# Side-chain requirements of a nanobody interface on a Bacillus nucleoside 2-deoxyribosyltransferase

The surface covered by the nanobody on Bacillus nucleoside 2-deoxyribosyltransferase comprised a helix near the C-terminus, the loops flanking it, and part of a helix near the N-terminus. All structures and binding effects described here were computed, and none was measured.

Target sequence: MKFYIASSFQNRDLVRVATFLFSQNDFIQAYDWTMNEKAATFEELRYIGEEAKQGIMDADFVVMILPAGKGSHLELGMAMALNKRIYLYSPDEDIYHMDKTITYYFLPELRPFVGQLADFISFVIKCENNNVVLH

Starting nanobody: QVQLQESGGGLVQAGGSLRLSCAASGSISNFNLLDWDRQAPGKQRELVATISSKGNTLYADSVKGRFTISRDNAKNTVYLQMNSLKPEDTAVYYCNAIKLTIDEPATDYWGQGTQVTVSS

Predicted complex (target, then binder):
């Protein structure tokens, strides 16, 4: 099973922890964007975009760690359109404030898992081992 | 190391209710997830309900609104309240506990299962 993790660069350390835990449980990362350095040219930006797009296309499931930026929400849209299994995580309910929330968090199938990251990772591992996503 | 034992299964008419219990031989507060899975004859085992260490609950679409998972850490027990039972809920129900650790793959523990039979 291949996975792709969408998040902001500010969550880089959390993404790396999640990646490590998924890899310990025999999941394969489709694309590790946390290893990128700051792009200095438009060609580097295009390459990063191509790798991210391909990573989402190759993934069996997509994980999104909230809060996240516009780029990550674009990736959420791509995952939805490709009918990927999608798991959203937030450490708290701040994402539901009317100033920050989006309509998609209120769809049952896209409702974020709120709580501890380790519980969320365990939940994703359980769901993928059973080939089912709970809501 | 930890042992799980389910109880509370049986025969019930459609529309009826049952409450399953899962007793653990040790503390359940150490687990990241506590789950109920089920397996009907000739089908694959399916995840039915899960409860996290902080009490967040998630359900399969087929049972949402009818089943409720809960936990009692003081009694080291997990429950599944099953209401409005249907013949398609007929299965062996298993308790499962998952612990995520940093230095090895996630460890899970399974009970032996309890039969639930829903007659029409």

Residues are numbered sequentially along each chain, without an antibody numbering scheme. The target's C-terminal helix presented D119, F123 and K126, flanked by R111, F113 and Q116 on one side and L134 and H135 on the other. The N-terminal helix contributed L21, Q24 and N25. Each variant carried one swap in the binder and was compared with the running best, initially the starting nanobody.

## 1. S52->I

The predicted affinity of the S52->I variant came out far behind the running best. In CDR2, S52 had packed against target D119, whereas isoleucine yielded no reliable pose. A larger, branched hydrocarbon probably fitted poorly beside the carboxylate.

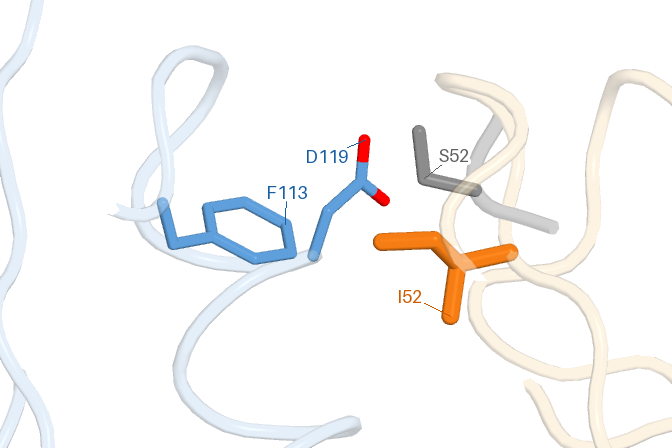
S52->I near target F113 and D119, with the old side chain in gray, the new one in orange and target residues in blue. In every panel, a dashed line is a polar contact in that particular model; the description keeps to bonds found in a majority of the models.

## 2. S53->D

Upon S53->D, the complex was predicted to form far less readily. This CDR2 serine had hydrogen-bonded to target Q116 and D119, also reaching D119 through its backbone. The variant could not be placed with confidence, plausibly because a second carboxylate would repel D119.

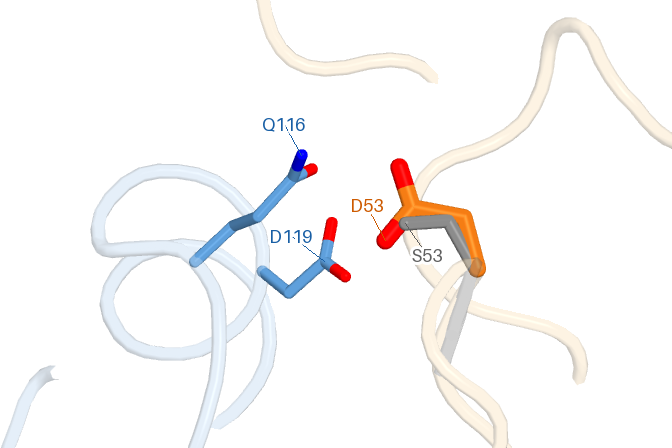
S53->D, laid onto the earlier design's pose, with target Q116 and D119.

## 3. D35->Y

The binder bearing D35->Y was expected to engage the target far less tightly. D35, in CDR1, had packed against target K126 and formed a salt bridge with it. No dependable pose emerged with tyrosine, which removed the charge and may also have crowded the lysine.

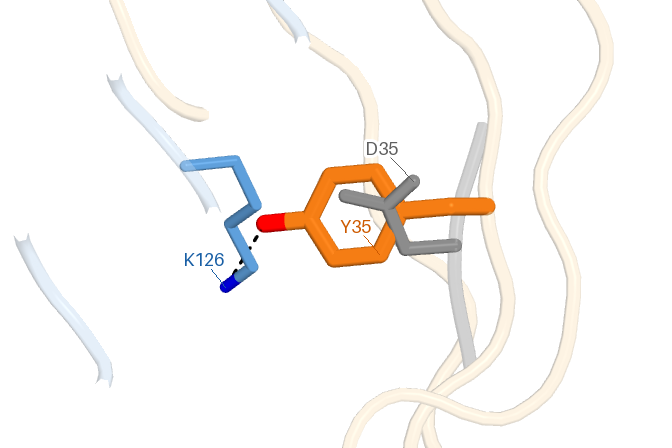
D35->Y beside target K126.

## 4. D35->E

In a word, the prediction for D35->E was worse. Glutamate retained both the packing and the salt bridge with target K126, so the contacts did not explain the loss. Its extra methylene may have impaired the geometry of an ion pair that aspartate already reached.

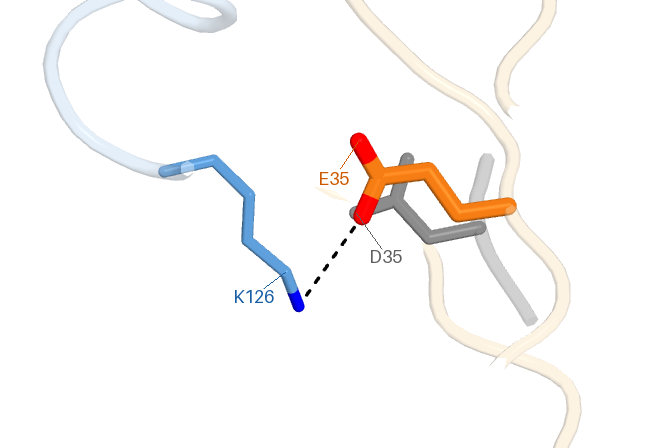
D35->E beside target K126.

## 5. L100->F

Set against the running best, L100->F fell far behind in modelled affinity. The CDR3 leucine had rested on target L21, A118 and I121, bridging the two helices. Phenylalanine gave no trustworthy pose, suggesting that this hydrophobic site could not accept a larger, rigid ring.

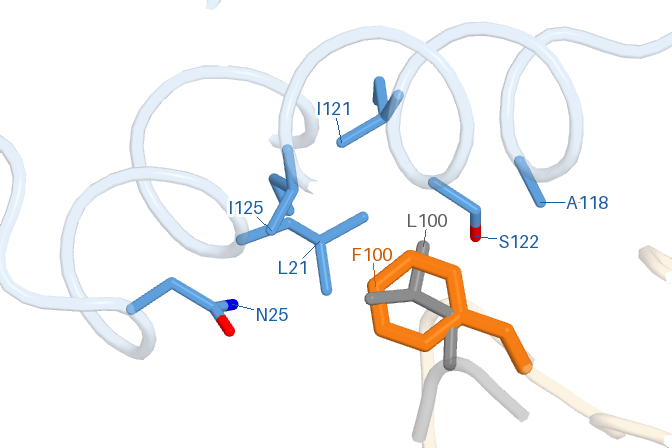
L100->F among target L21, N25, A118, I121, S122 and I125.

## 6. A106->N

With A106->N, the modelled complex formed about as readily as before. In CDR3, a backbone hydrogen bond from A106 to target N25 gave way to one from asparagine to the backbone of target Q24. The pose shifted, bringing binder N32 onto target A118 and binder L47 onto target N130, but breaking the salt bridge from binder D37 to target K126. Gains and losses apparently cancelled, and alanine was retained.

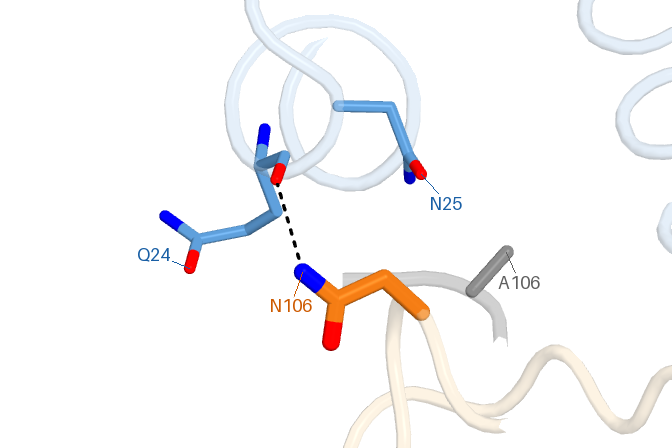
A106->N near target Q24 and N25.

## 7. T50->W

The binder carrying T50->W was predicted to hold the target less tightly. T50, in CDR2, had packed on target F123, and tryptophan reached F113 as well. Despite some new contacts elsewhere, binder L33, L58 and L100 lost their packing on target F123, F113 and L21, respectively. The indole seemed to have won its place at the expense of other side chains.

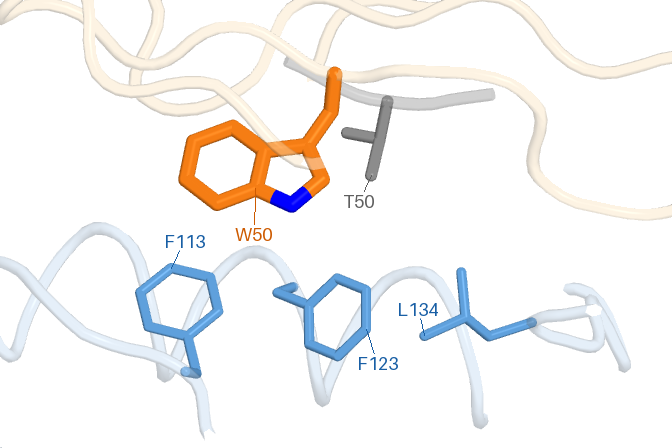
T50->W with target F113, F123 and L134.

## 8. S53->K

The computed verdict on S53->K was far worse. Lysine packed against target D119 without forming a salt bridge, and the serine's hydrogen bonds to target Q116 and D119 disappeared. Binder L47 and L58 also left target L134 and F113. Since both charges had fared badly here, the position appeared to need a small hydrogen-bonding group.

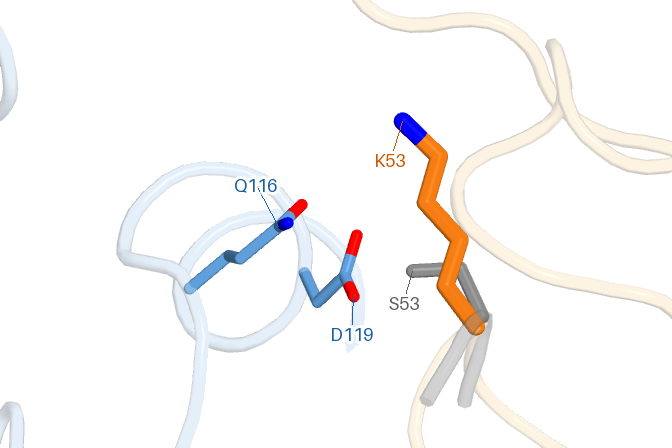
S53->K with target Q116 and D119.

## 9. I98->E

In predicted affinity, the I98->E variant trailed the running best. This CDR3 position exchanged packing on target K126 for a salt bridge with it. However, the pose moved, binder D37 lost its own bridge to K126, and binder S52 left target D119. The new carboxylate thus seemed merely to replace an existing partner, while sacrificing nonpolar contact with the lysine.

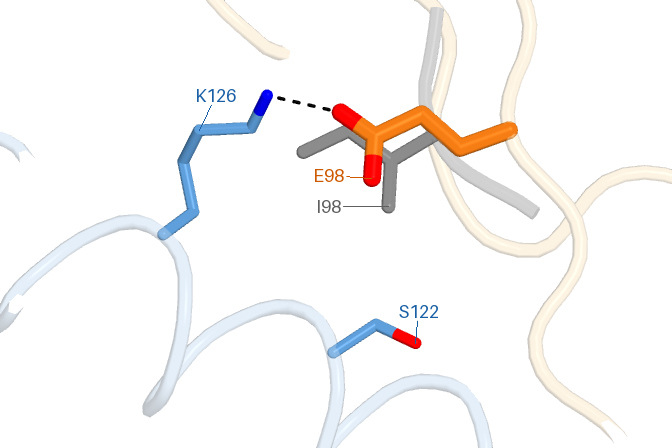
I98->E near target S122 and K126.

## 10. D35->G

After D35->G, the complex was expected to form far less readily. Glycine offered neither packing nor charge to target K126, and no convincing pose was found. Together with the tyrosine and glutamate results, this implied that the negative charge mattered most and that aspartate's length suited the site best.

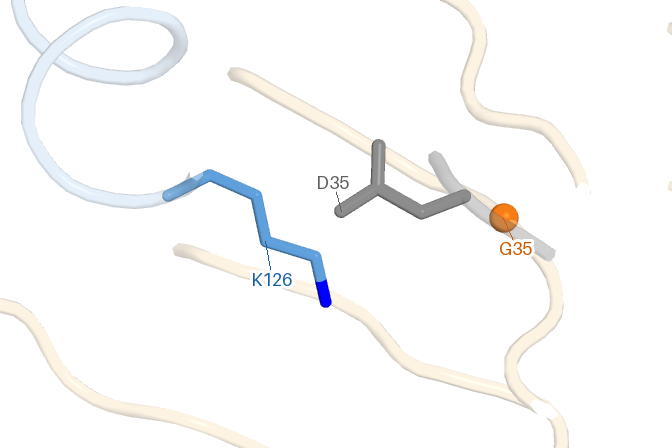
D35->G beside target K126.

## 11. D103->Y

The binder bearing D103->Y was predicted to engage the target more tightly, and it became the running best. D103, in CDR3, had made no persistent target contact, and tyrosine only grazed target Q24. So marginal a contact hardly explained the gain, which may have arisen from removing a negative charge or altering the loop's conformation.

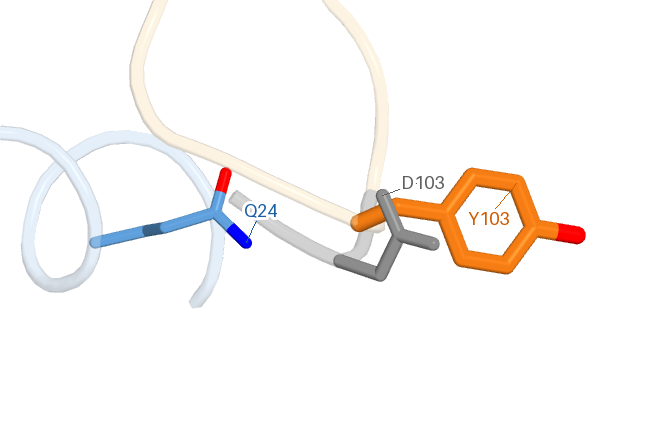
D103->Y near target Q24.

## 12. S29->A

Put briefly, the predicted effect of S29->A was neutral. Neither residue at this CDR1 position made lasting contact with the target, consistent with a site outside the interface. Binder L58 gained packing on target L134 without evident benefit, and the swap was not carried forward.

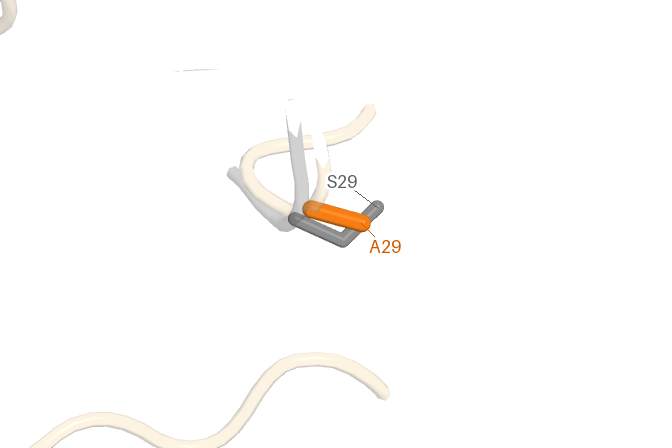
S29->A, with no target residue close enough to be drawn.

## 13. P105->L

The computed affinity of the P105->L variant lay far behind the running best. The CDR3 proline had only brushed target Q24 and N25, whereas leucine packed on both. Yet binder I102 lost its backbone hydrogen bond to target Q24. Proline restricts backbone rotation and had probably held the loop in a shape that permitted this bond.

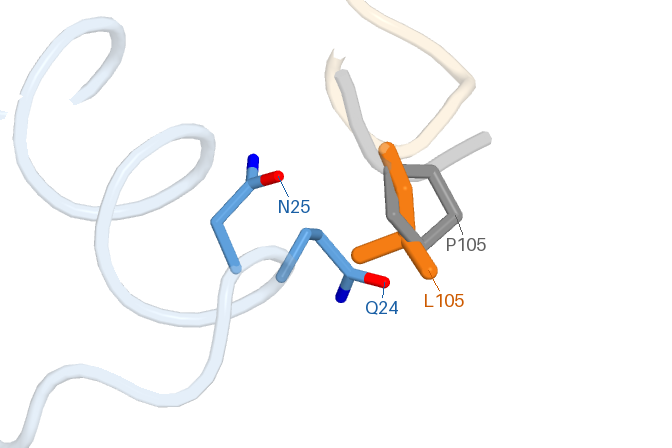
P105->L with target Q24 and N25.

## 14. Y103->M

Upon Y103->M, the complex was predicted to form about as readily, and tyrosine stayed. Methionine made similarly slight contact with target Q24, while binder L58 picked up target L134. An aromatic ring therefore seemed unnecessary, and the earlier gain may have reflected replacing aspartate with a larger, uncharged residue.

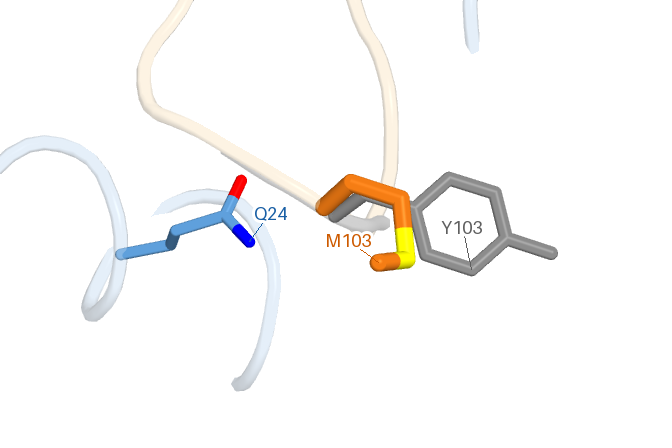
Y103->M near target Q24.

## 15. L33->V

The binder with L33->V was modelled to bind less tightly. In the running best, this CDR1 leucine lay across target F113, D119, S122 and F123, but valine reached only D119. Binder D35 also lost its packing on target K126. The shorter side chain presumably left a gap that new contacts from binder N32 and W110 did not offset.

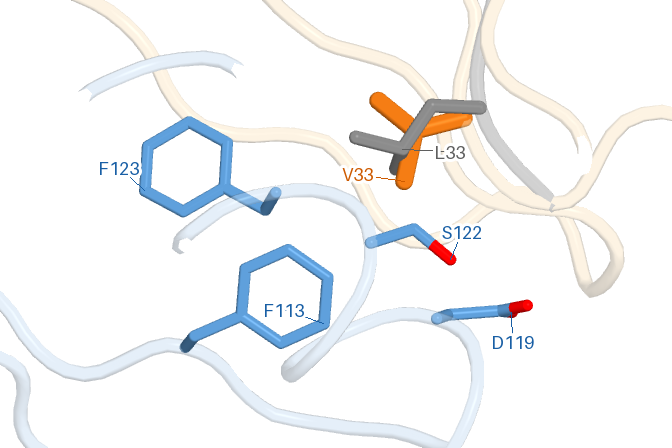
L33->V with target F113, D119, S122 and F123.

## 16. N32->L

Summed up, the prediction for N32->L was far worse. The CDR1 asparagine had packed against target D119 and hydrogen-bonded to it, whereas leucine produced no credible pose. Though similar in size, leucine cannot donate a side-chain hydrogen bond and probably left the carboxylate poorly satisfied.

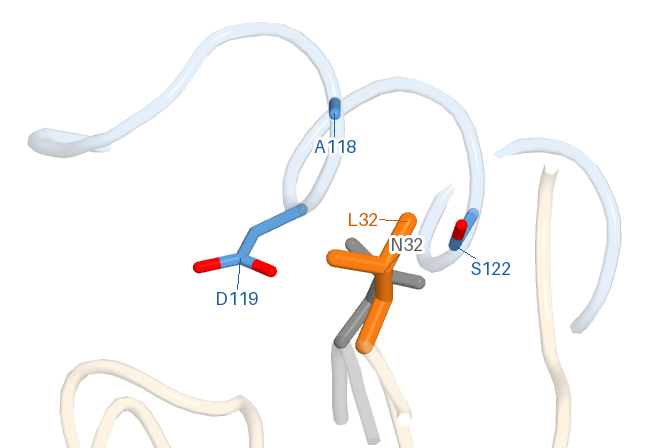
N32->L near target A118, D119 and S122.

## 17. L58->N

The predicted affinity of the L58->N variant came out ahead, making it the running best. In CDR2, leucine had packed on target F113 and F123. Asparagine kept F123, added target L134 and H135, and hydrogen-bonded to target R111. Binder L33 and L47 gained packing on target K126, although L33 left target F113 and binder D61 lost a salt bridge to R111. A compact amide apparently suited this border between aromatic and polar residues.

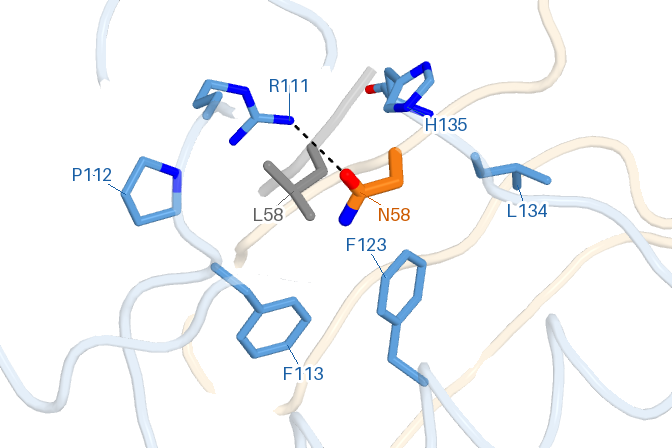
L58->N among target R111, P112, F113, F123, L134 and H135.

## 18. N32->R

With N32->R, the modelled complex formed far less readily. Asparagine had packed on target A118 and D119 and hydrogen-bonded to the latter, while arginine formed a salt bridge with D119. The pose shifted, drawing binder L33 and L47 away from target K126. Arginine was probably too long, which, alongside the leucine result, suggested a need for both polarity and compactness.

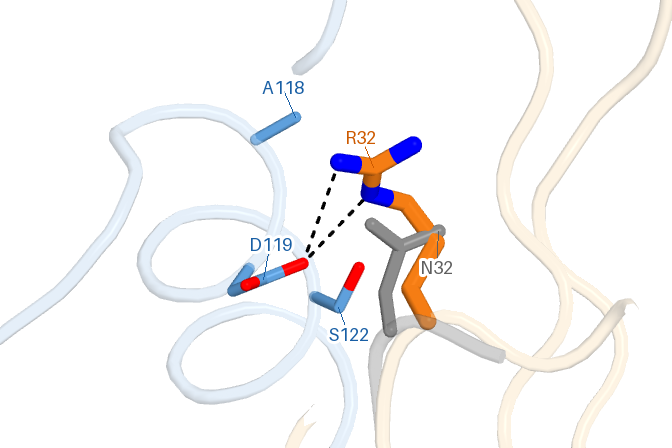
N32->R near target A118, D119 and S122.

## The resulting design

The best design overall carried D103->Y + L58->N. Its interface was modelled with confidence, and it was predicted to bind far better than the starting nanobody.

Final sequence: QVQLQESGGGLVQAGGSLRLSCAASGSISNFNLLDWDRQAPGKQRELVATISSKGNTNYADSVKGRFTISRDNAKNTVYLQMNSLKPEDTAVYYCNAIKLTIYEPATDYWGQGTQVTVSS

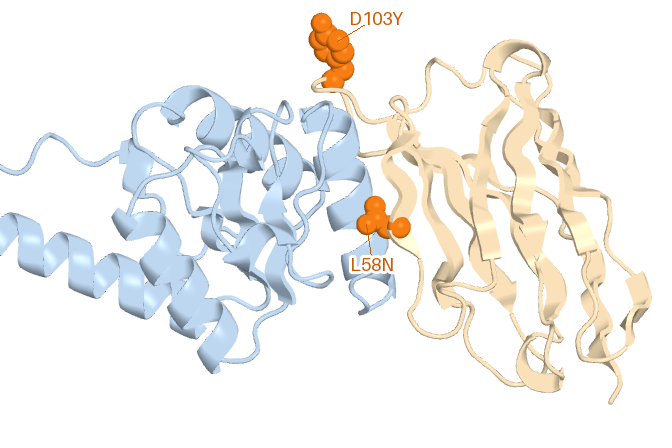
The whole final complex, with the target in pale blue, the binder in pale orange and the side chains changed by D103->Y + L58->N as orange spheres.

## What the predictions favored

The interface was organized around two charged target residues. At D119, the predictions favored small, neutral, polar partners: binder N32, S52 and S53. At K126, they favored the short carboxylate of binder D35, accompanied by a salt bridge from D37, a hydrogen bond from N96 and nonpolar packing from I98.

Hydrophobic sites called for a matched size. Binder L33 and T50 suited target F123, and binder L100 suited the patch formed by target L21, A118 and I121. At the margins, the predictions preferred asparagine at binder position 58 near target R111, a large uncharged residue at binder position 103, and proline at binder position 105.

The changes to avoid were charged or hydrophobic replacements beside target D119, loss or lengthening of binder D35, an additional acid at binder position 98, large rings at 50 or 100, a shorter side chain at 33, and loss of the CDR3 proline. A new contact was seldom favored when it displaced others already in place.